# Mutating a nanobody against a Chryseobacterium PepSY-like protein

The target is a putative beta-lactamase-inhibitor-like PepSY-like domain-containing protein from Chryseobacterium.

Target sequence: MKYSITPINLNDMVNWNLISSRAIRKNIVGYITRHYPCVVVDSIEKTKTAYKINLLNDLKLIFTTNGSFVKSSF

Starting nanobody, numbered sequentially rather than by an antibody scheme: QVQLQESGGGLVQPGGSLRLSCAASGTDSDLFAVGWYRQAPGKERELVASIVGEDTINYAESVEGRFTISRDNVKNTLYLQMNSLKPEDTAMYYCRDHLDNSWGQGTQVTVSS

All structures and changes in binding described here are predictions, not measurements.

## 1. D28Y, N58L, D100N

The predicted effect of D28Y, N58L and D100N is strongly negative, so the starting nanobody remains the working design. There, binder Asp28 rests against target Arg22, Asn58 grazes target Thr6, and Asp100 forms salt bridges with target Arg22 and Arg25. The variant cannot be placed reliably on the target. Losing the charge at position 100 is a plausible cause, though the mutations are not separated.

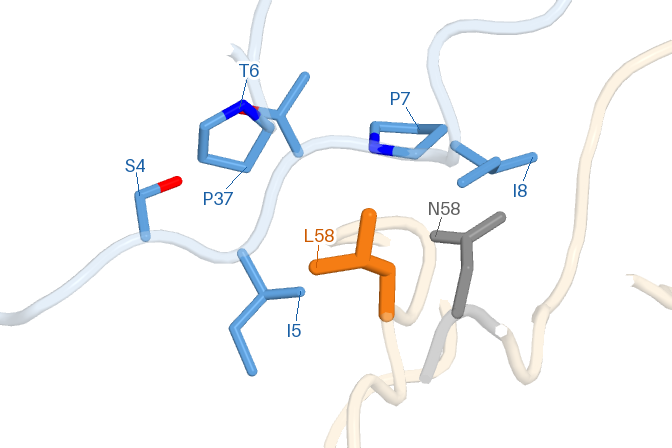
N58L, with the old side chain in gray, the new one in orange and target residues, including Ile5, Thr6 and Pro7, in blue. The close-ups each come from a single predicted structure, whose polar contacts are dashed; a bond that most other predictions lack is treated as absent in the text.

## 2. D97Q, L99H

D97Q with L99H has a strongly negative predicted effect and is dropped. Binder Asp97 pairs with target Arg22, while Leu99 lies against target Arg22, Arg25, Lys26 and Val29. Glutamine removes a charge, and histidine puts a polar ring where leucine probably meets the hydrocarbon parts of those side chains. Either could matter, but the variant has no dependable model.

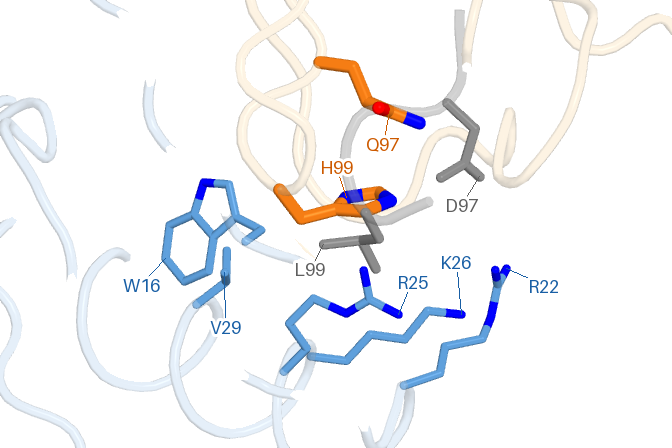
L99H and D97Q near target Trp16, Arg22, Arg25, Lys26 and Val29.

## 3. D30W

For D30W alone, the predicted effect is about neutral, and the working design stays. Binder Asp30 forms salt bridges with target Arg22 and Lys26. Tryptophan instead lies against both and makes a backbone hydrogen bond to Arg22, while binder Asp28 loses its packing there. The new surface contact seems roughly to repay the lost charge pairing.

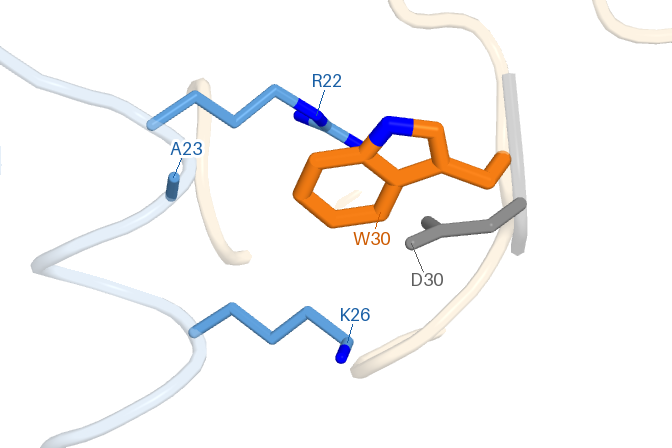
D30W beside target Arg22, Ala23 and Lys26.

## 4. V52P

V52P has a positive predicted effect and enters the working design. Binder Val52 sits against target Thr33, whereas proline only brushes target Asn9, Val29 and Thr33. Elsewhere, binder Asp30 trades its salt bridges for a backbone hydrogen bond to target Arg22. These contacts do not explain the gain; proline may favor a useful CDR2 shape.

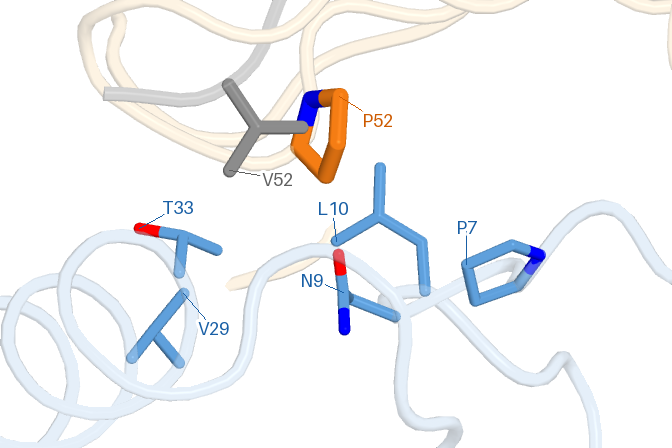
V52P with target Pro7, Asn9, Leu10, Val29 and Thr33.

## 5. F32W, L99Y

Combining F32W and L99Y gives a strongly negative predicted effect, and neither is kept. Binder Phe32 covers target Lys26, Val29 and Gly30, and binder Leu99 shares the contact with Lys26 and Val29. No trustworthy complex emerges for the variant. Enlarging both side chains may overcrowd this face of the target helix.

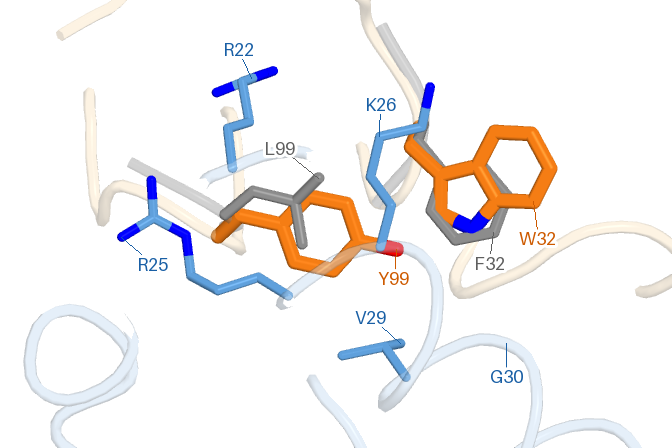
L99Y and F32W with target Arg22, Arg25, Lys26, Val29 and Gly30.

## 6. D30W, F32Y, A33W

With D30W, F32Y and A33W, the predicted effect is positive, and all three are carried forward. Binder Ala33 hardly reaches target Val29, but Trp33 contacts target Ile8, Asn9, Trp16 and Val29 and hydrogen-bonds to Asn9. Binder Trp30 keeps the backbone bond to target Arg22 and adds packing on Arg22, Ala23 and Lys26, while the ring at position 32 retains only target Lys26.

The nanobody shifts: its Val2 meets target Arg22 and its Ser50 bonds to target Asn9, while its Asp28 and Leu99 lose packing on target Arg22 and Val29, respectively. Filling the space beside position 33 plausibly helps, but that mutation is not isolated.

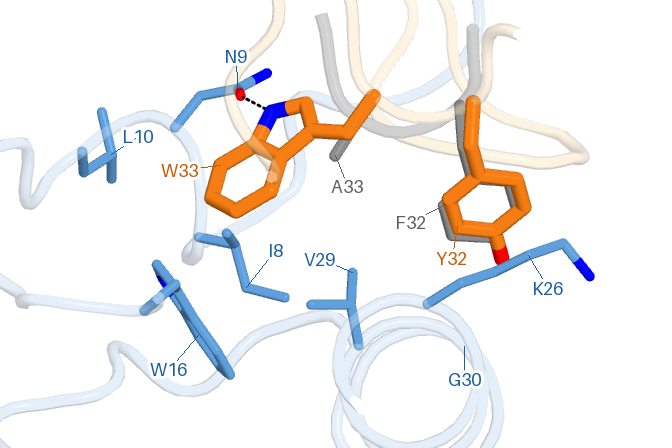
F32Y and A33W among target Ile8, Asn9, Trp16, Lys26 and Val29.

## 7. D28R, Y32H, D100G

The variant carrying D28R, Y32H and D100G shows a strongly negative predicted effect and is set aside. In the working design, Asp28 makes a backbone hydrogen bond to target Arg22, Tyr32 touches target Lys26, and Asp100 pairs with target Arg22 and Arg25. The new contacts are too uncertain to read. Removing two acids and adding an arginine probably suits this basic helix poorly.

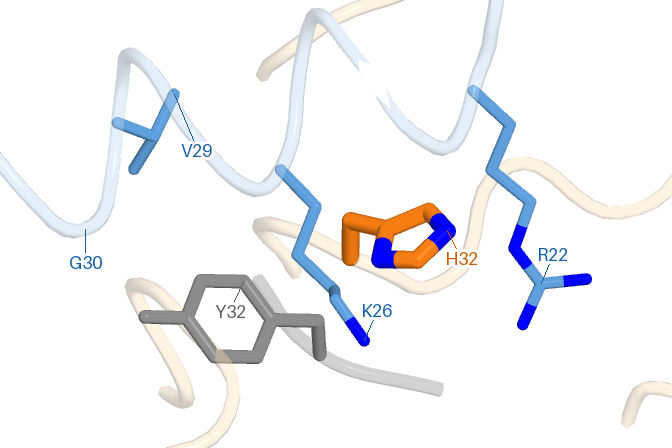
Y32H beside target Arg22, Lys26, Val29 and Gly30.

## 8. S50Q, D100Q

S50Q and D100Q together have a strongly negative predicted effect, leaving the working design unchanged. Binder Ser50 hydrogen-bonds to target Asn9, and Asp100 supplements its salt bridges with a backbone bond to target Asn17. The variant's placement is unresolved. Glutamine can hydrogen-bond but lacks aspartate's charge, which again casts suspicion on position 100.

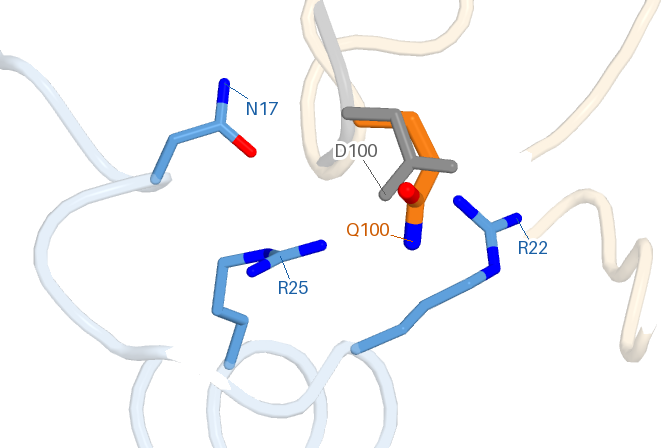
D100Q, laid onto the earlier design's pose, with target Asn17, Arg22 and Arg25.

## 9. S50T, E54D, Y59K

The predicted effect of S50T, E54D and Y59K is positive, making this the working design. Binder position 50 gives up its hydrogen bond to target Asn9 for a light touch on Ile5. Binder Asp54 just reaches target Thr33, where glutamate had no lasting contact, and position 59 has none before or after.

The gain may come from an accompanying shift in pose. Binder Tyr32 now meets target Val29, Gly53 makes a backbone hydrogen bond to target Thr33, and Asp55 pairs with target Lys26.

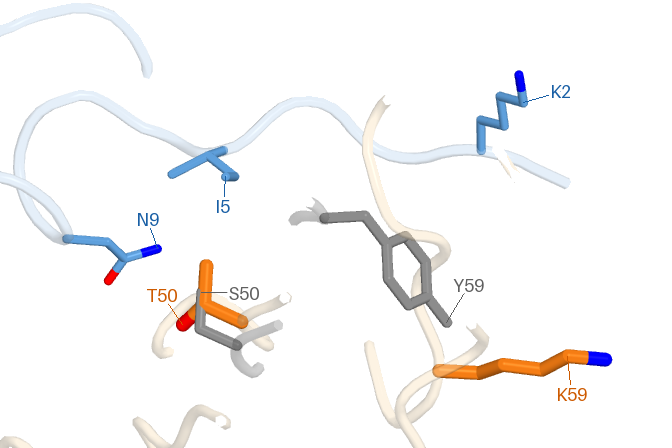
S50T and Y59K with target Lys2, Ile5 and Asn9.

## 10. L99R

On its own, L99R has a strongly negative predicted effect and is discarded. Binder Leu99 nestles among target Arg22, Arg25, Lys26 and Val29, with a backbone hydrogen bond to Arg25. With arginine there, no credible pose is found. A positive charge amid these basic residues is probably repelled, and leucine's compact hydrophobic shape is lost too.

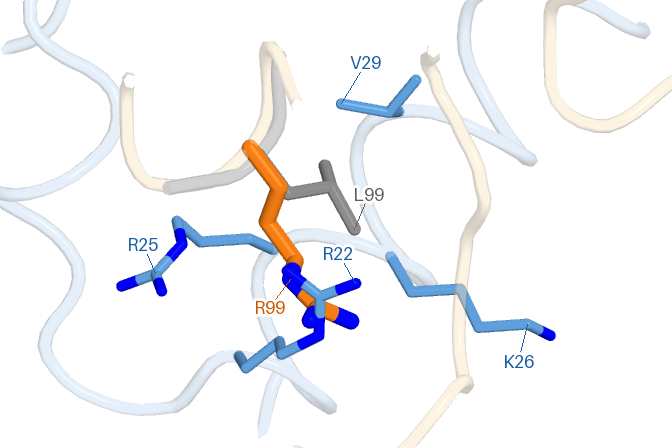
L99R, superimposed on the earlier design's pose, among target Arg22, Arg25, Lys26 and Val29.

## 11. W30E, Y32R, I51T

For W30E, Y32R and I51T, the predicted effect is strongly negative, and none is retained. Binder Trp30 and Tyr32 cover the target helix from Arg22 to Gly30, while Ile51 makes no consistent contact. The variant cannot be modelled with confidence. Since an acid at position 30 is tolerated in earlier designs, likelier causes are arginine beside target Lys26 or a disturbed CDR2.

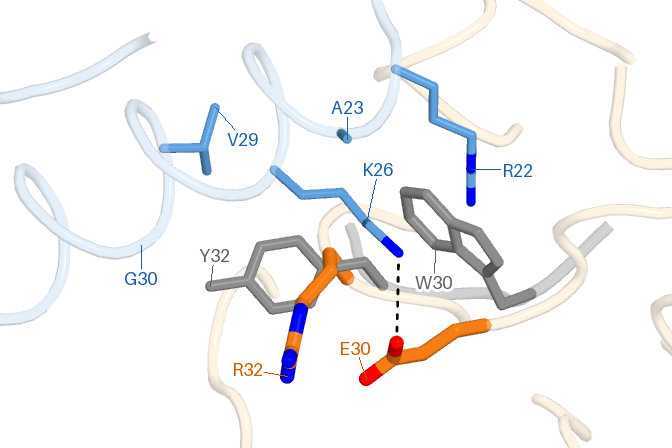
W30E and Y32R with target Arg22, Ala23, Lys26, Val29 and Gly30.

## 12. W30D, Y32F, W33A

W30D, Y32F and W33A restore three starting residues, with a strongly negative predicted effect, so the working design stands. Binder Asp30 recovers its salt bridges to target Arg22 and Lys26, and Phe32 keeps tyrosine's contacts. Binder Ala33 holds target Ile8 but loses Asn9, Trp16 and Val29, and binder Val2 leaves target Arg22. Given the neutral exchange at position 30 in variant 3, losing Trp33 is the leading explanation, though unproven.

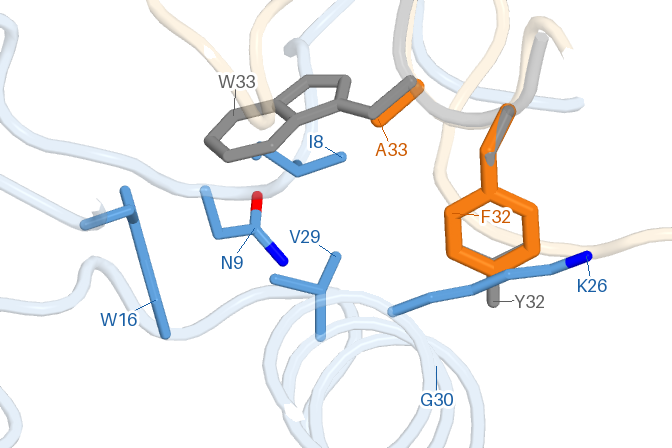
Y32F and W33A near target Ile8, Asn9, Trp16, Lys26 and Val29.

## 13. W33T, K59F, R96V

Together, W33T, K59F and R96V produce a strongly negative predicted effect and are not adopted. Binder Trp33 spans target Ile8, Asn9, Trp16 and Val29, Arg96 forms a salt bridge with target Asp12, and Lys59 has no stable partner. No reliable complex is available, but threonine seems too small to replace the indole, and valine cannot pair with an acid.

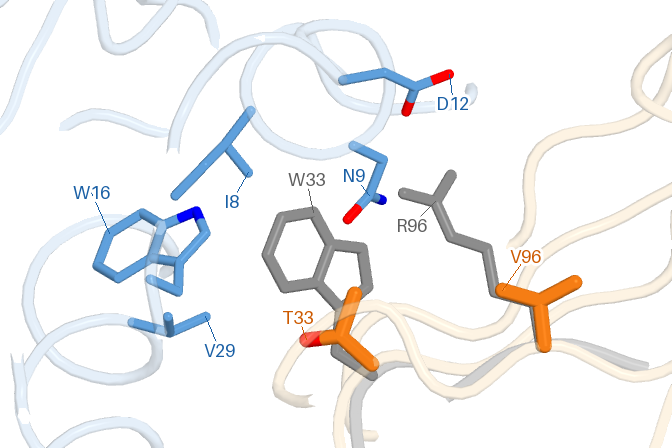
W33T and R96V, laid onto the earlier design's pose, with target Ile8, Asn9, Asp12, Trp16 and Val29.

## 14. D100K

The single mutation D100K has a strongly negative predicted effect, so aspartate stays. Binder Asp100 bridges target Arg22 and Arg25, and the lysine variant finds no convincing position on the target. Reversing the charge presumably turns attraction into repulsion, consistent with the earlier variants that remove this acid alongside other mutations.

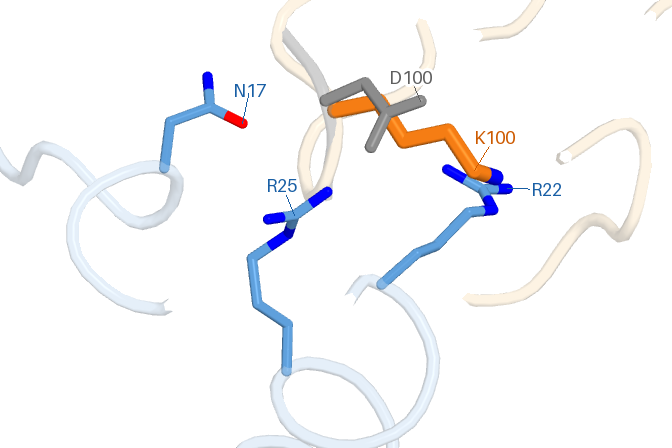
D100K, overlaid on the earlier design's pose, beside target Asn17, Arg22 and Arg25.

## 15. P52D, L99W

When P52D is paired with L99W, the predicted effect is strongly negative, and both are dropped. Binder Pro52 now rests on target Thr6, and Leu99 still sits against the basic helix. The variant's contacts cannot be assigned. Tryptophan may be too bulky for leucine's site, and replacing proline may loosen CDR2.

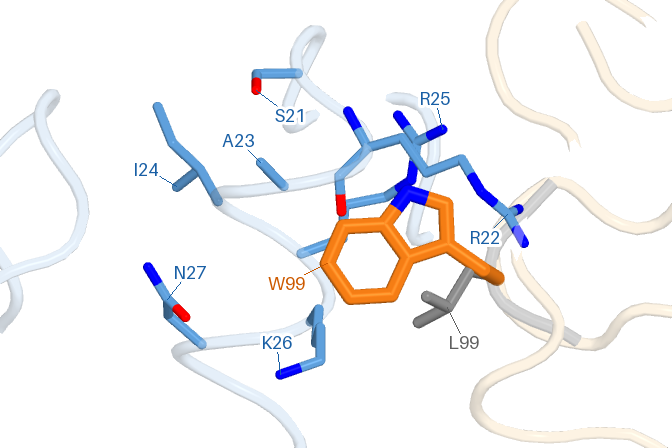
L99W, placed on the earlier design's pose, along target Ser21 to Asn27.

## 16. Y32F, T56D

Y32F with T56D has a positive predicted effect, and both join the working design. Binder Phe32 touches target Lys26, Val29 and Gly30 just as tyrosine does. Binder Thr56 has no regular contact, but Asp56 forms a salt bridge with target Arg34, as binder Asp54 now does too. Binder Val63 also gains target Ile5, while Trp33 loses target Ile8. The new charge pairing is the likeliest benefit, although removing the hydroxyl may contribute.

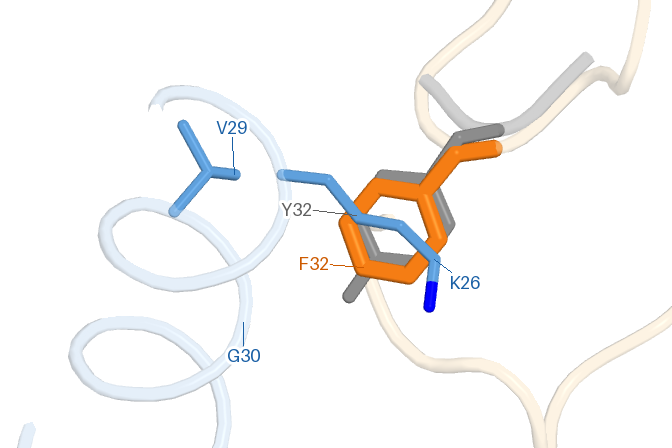
Y32F beside target Lys26, Val29 and Gly30.

## 17. W30D, F32Y, D100S

The predicted effect of W30D, F32Y and D100S is strongly negative, and the working design is unchanged. Binder Asp30 swaps packing for salt bridges with target Arg22 and Lys26, and Tyr32 lacks the contact with target Gly30. Binder Ser100 only skims target Asn17, Arg22 and Arg25. Elsewhere, binder Asp28 regains packing on target Arg22 and Val63 leaves target Ile5. Because Asp30 and Tyr32 both appear in earlier working designs, the lost bridges at position 100 probably dominate.

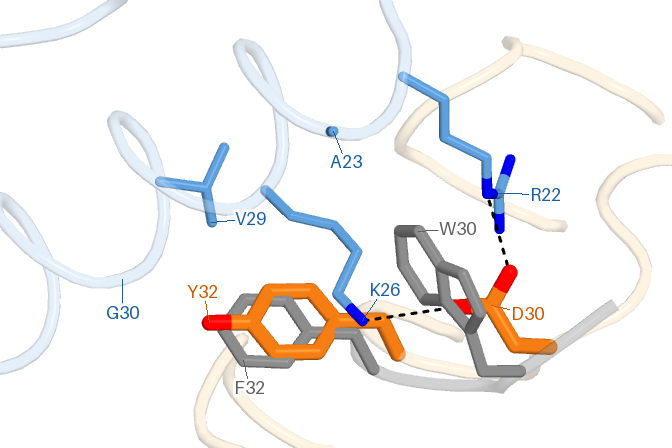
F32Y and W30D with target Arg22, Ala23, Lys26, Val29 and Gly30.

## 18. L31V, F32L, R96K

L31V, F32L and R96K give a strongly negative predicted effect and are left out. Binder Leu31 is in marginal contact with target Arg22, Phe32 covers the helix around target Gly30, and Arg96 pairs with target Asp12. Without a secure model, the cause is unclear. Each mutation preserves hydrophobicity or charge, so the shape of the ring or the guanidinium group may matter.

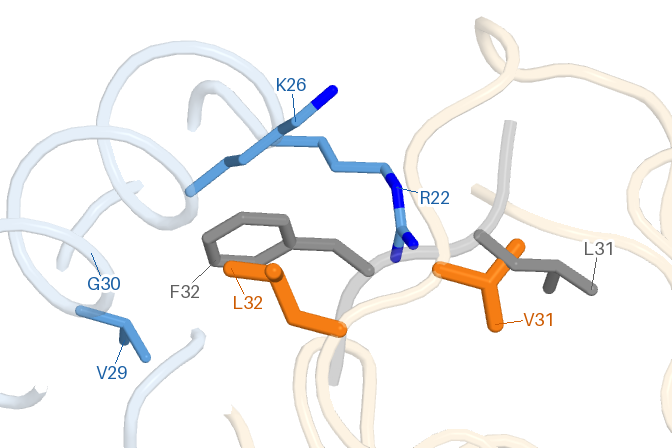
F32L and L31V near target Arg22, Lys26, Val29 and Gly30.

## The resulting design

Variant 16 is the best overall, carrying D30W, A33W, S50T, V52P, E54D, T56D and Y59K. Relative to the start, the predicted effect is strongly positive, and the interface is modelled with confidence.

Final sequence: QVQLQESGGGLVQPGGSLRLSCAASGTDSWLFWVGWYRQAPGKERELVATIPGDDDINKAESVEGRFTISRDNVKNTLYLQMNSLKPEDTAMYYCRDHLDNSWGQGTQVTVSS

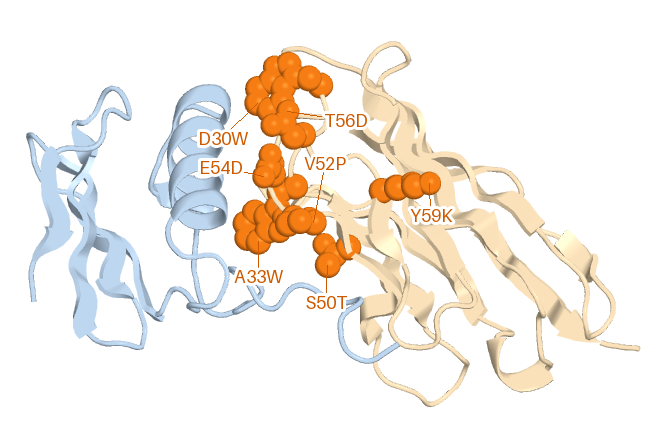
The whole final complex, with the target in pale blue, the binder in pale orange and side chains that differ from the start as orange spheres.

## What this target wants from a binder

The predictions favor acids facing the target's basic helix: binder Asp100 for target Arg22 and Arg25, Asp97 for target Arg22, Asp55 for target Lys26, and Asp54 and Asp56 for target Arg34. Binder Arg96 supplies the opposite pairing, with target Asp12.

Between these charges, they favor fitted hydrophobic side chains: leucine at binder position 99, phenylalanine or tyrosine at 32, and tryptophan at 33, reaching target Asn9, Trp16 and Val29. Proline is preferred over valine at 52, while aspartate and tryptophan do about equally well at 30 when compared alone.

The clearest things to avoid are positive charges at 99 and 100, each predicted to be very damaging by itself. Combined mutations also argue, less directly, against neutralizing binder Asp100, putting a ring at 99, removing the ring at 32 or shrinking Trp33.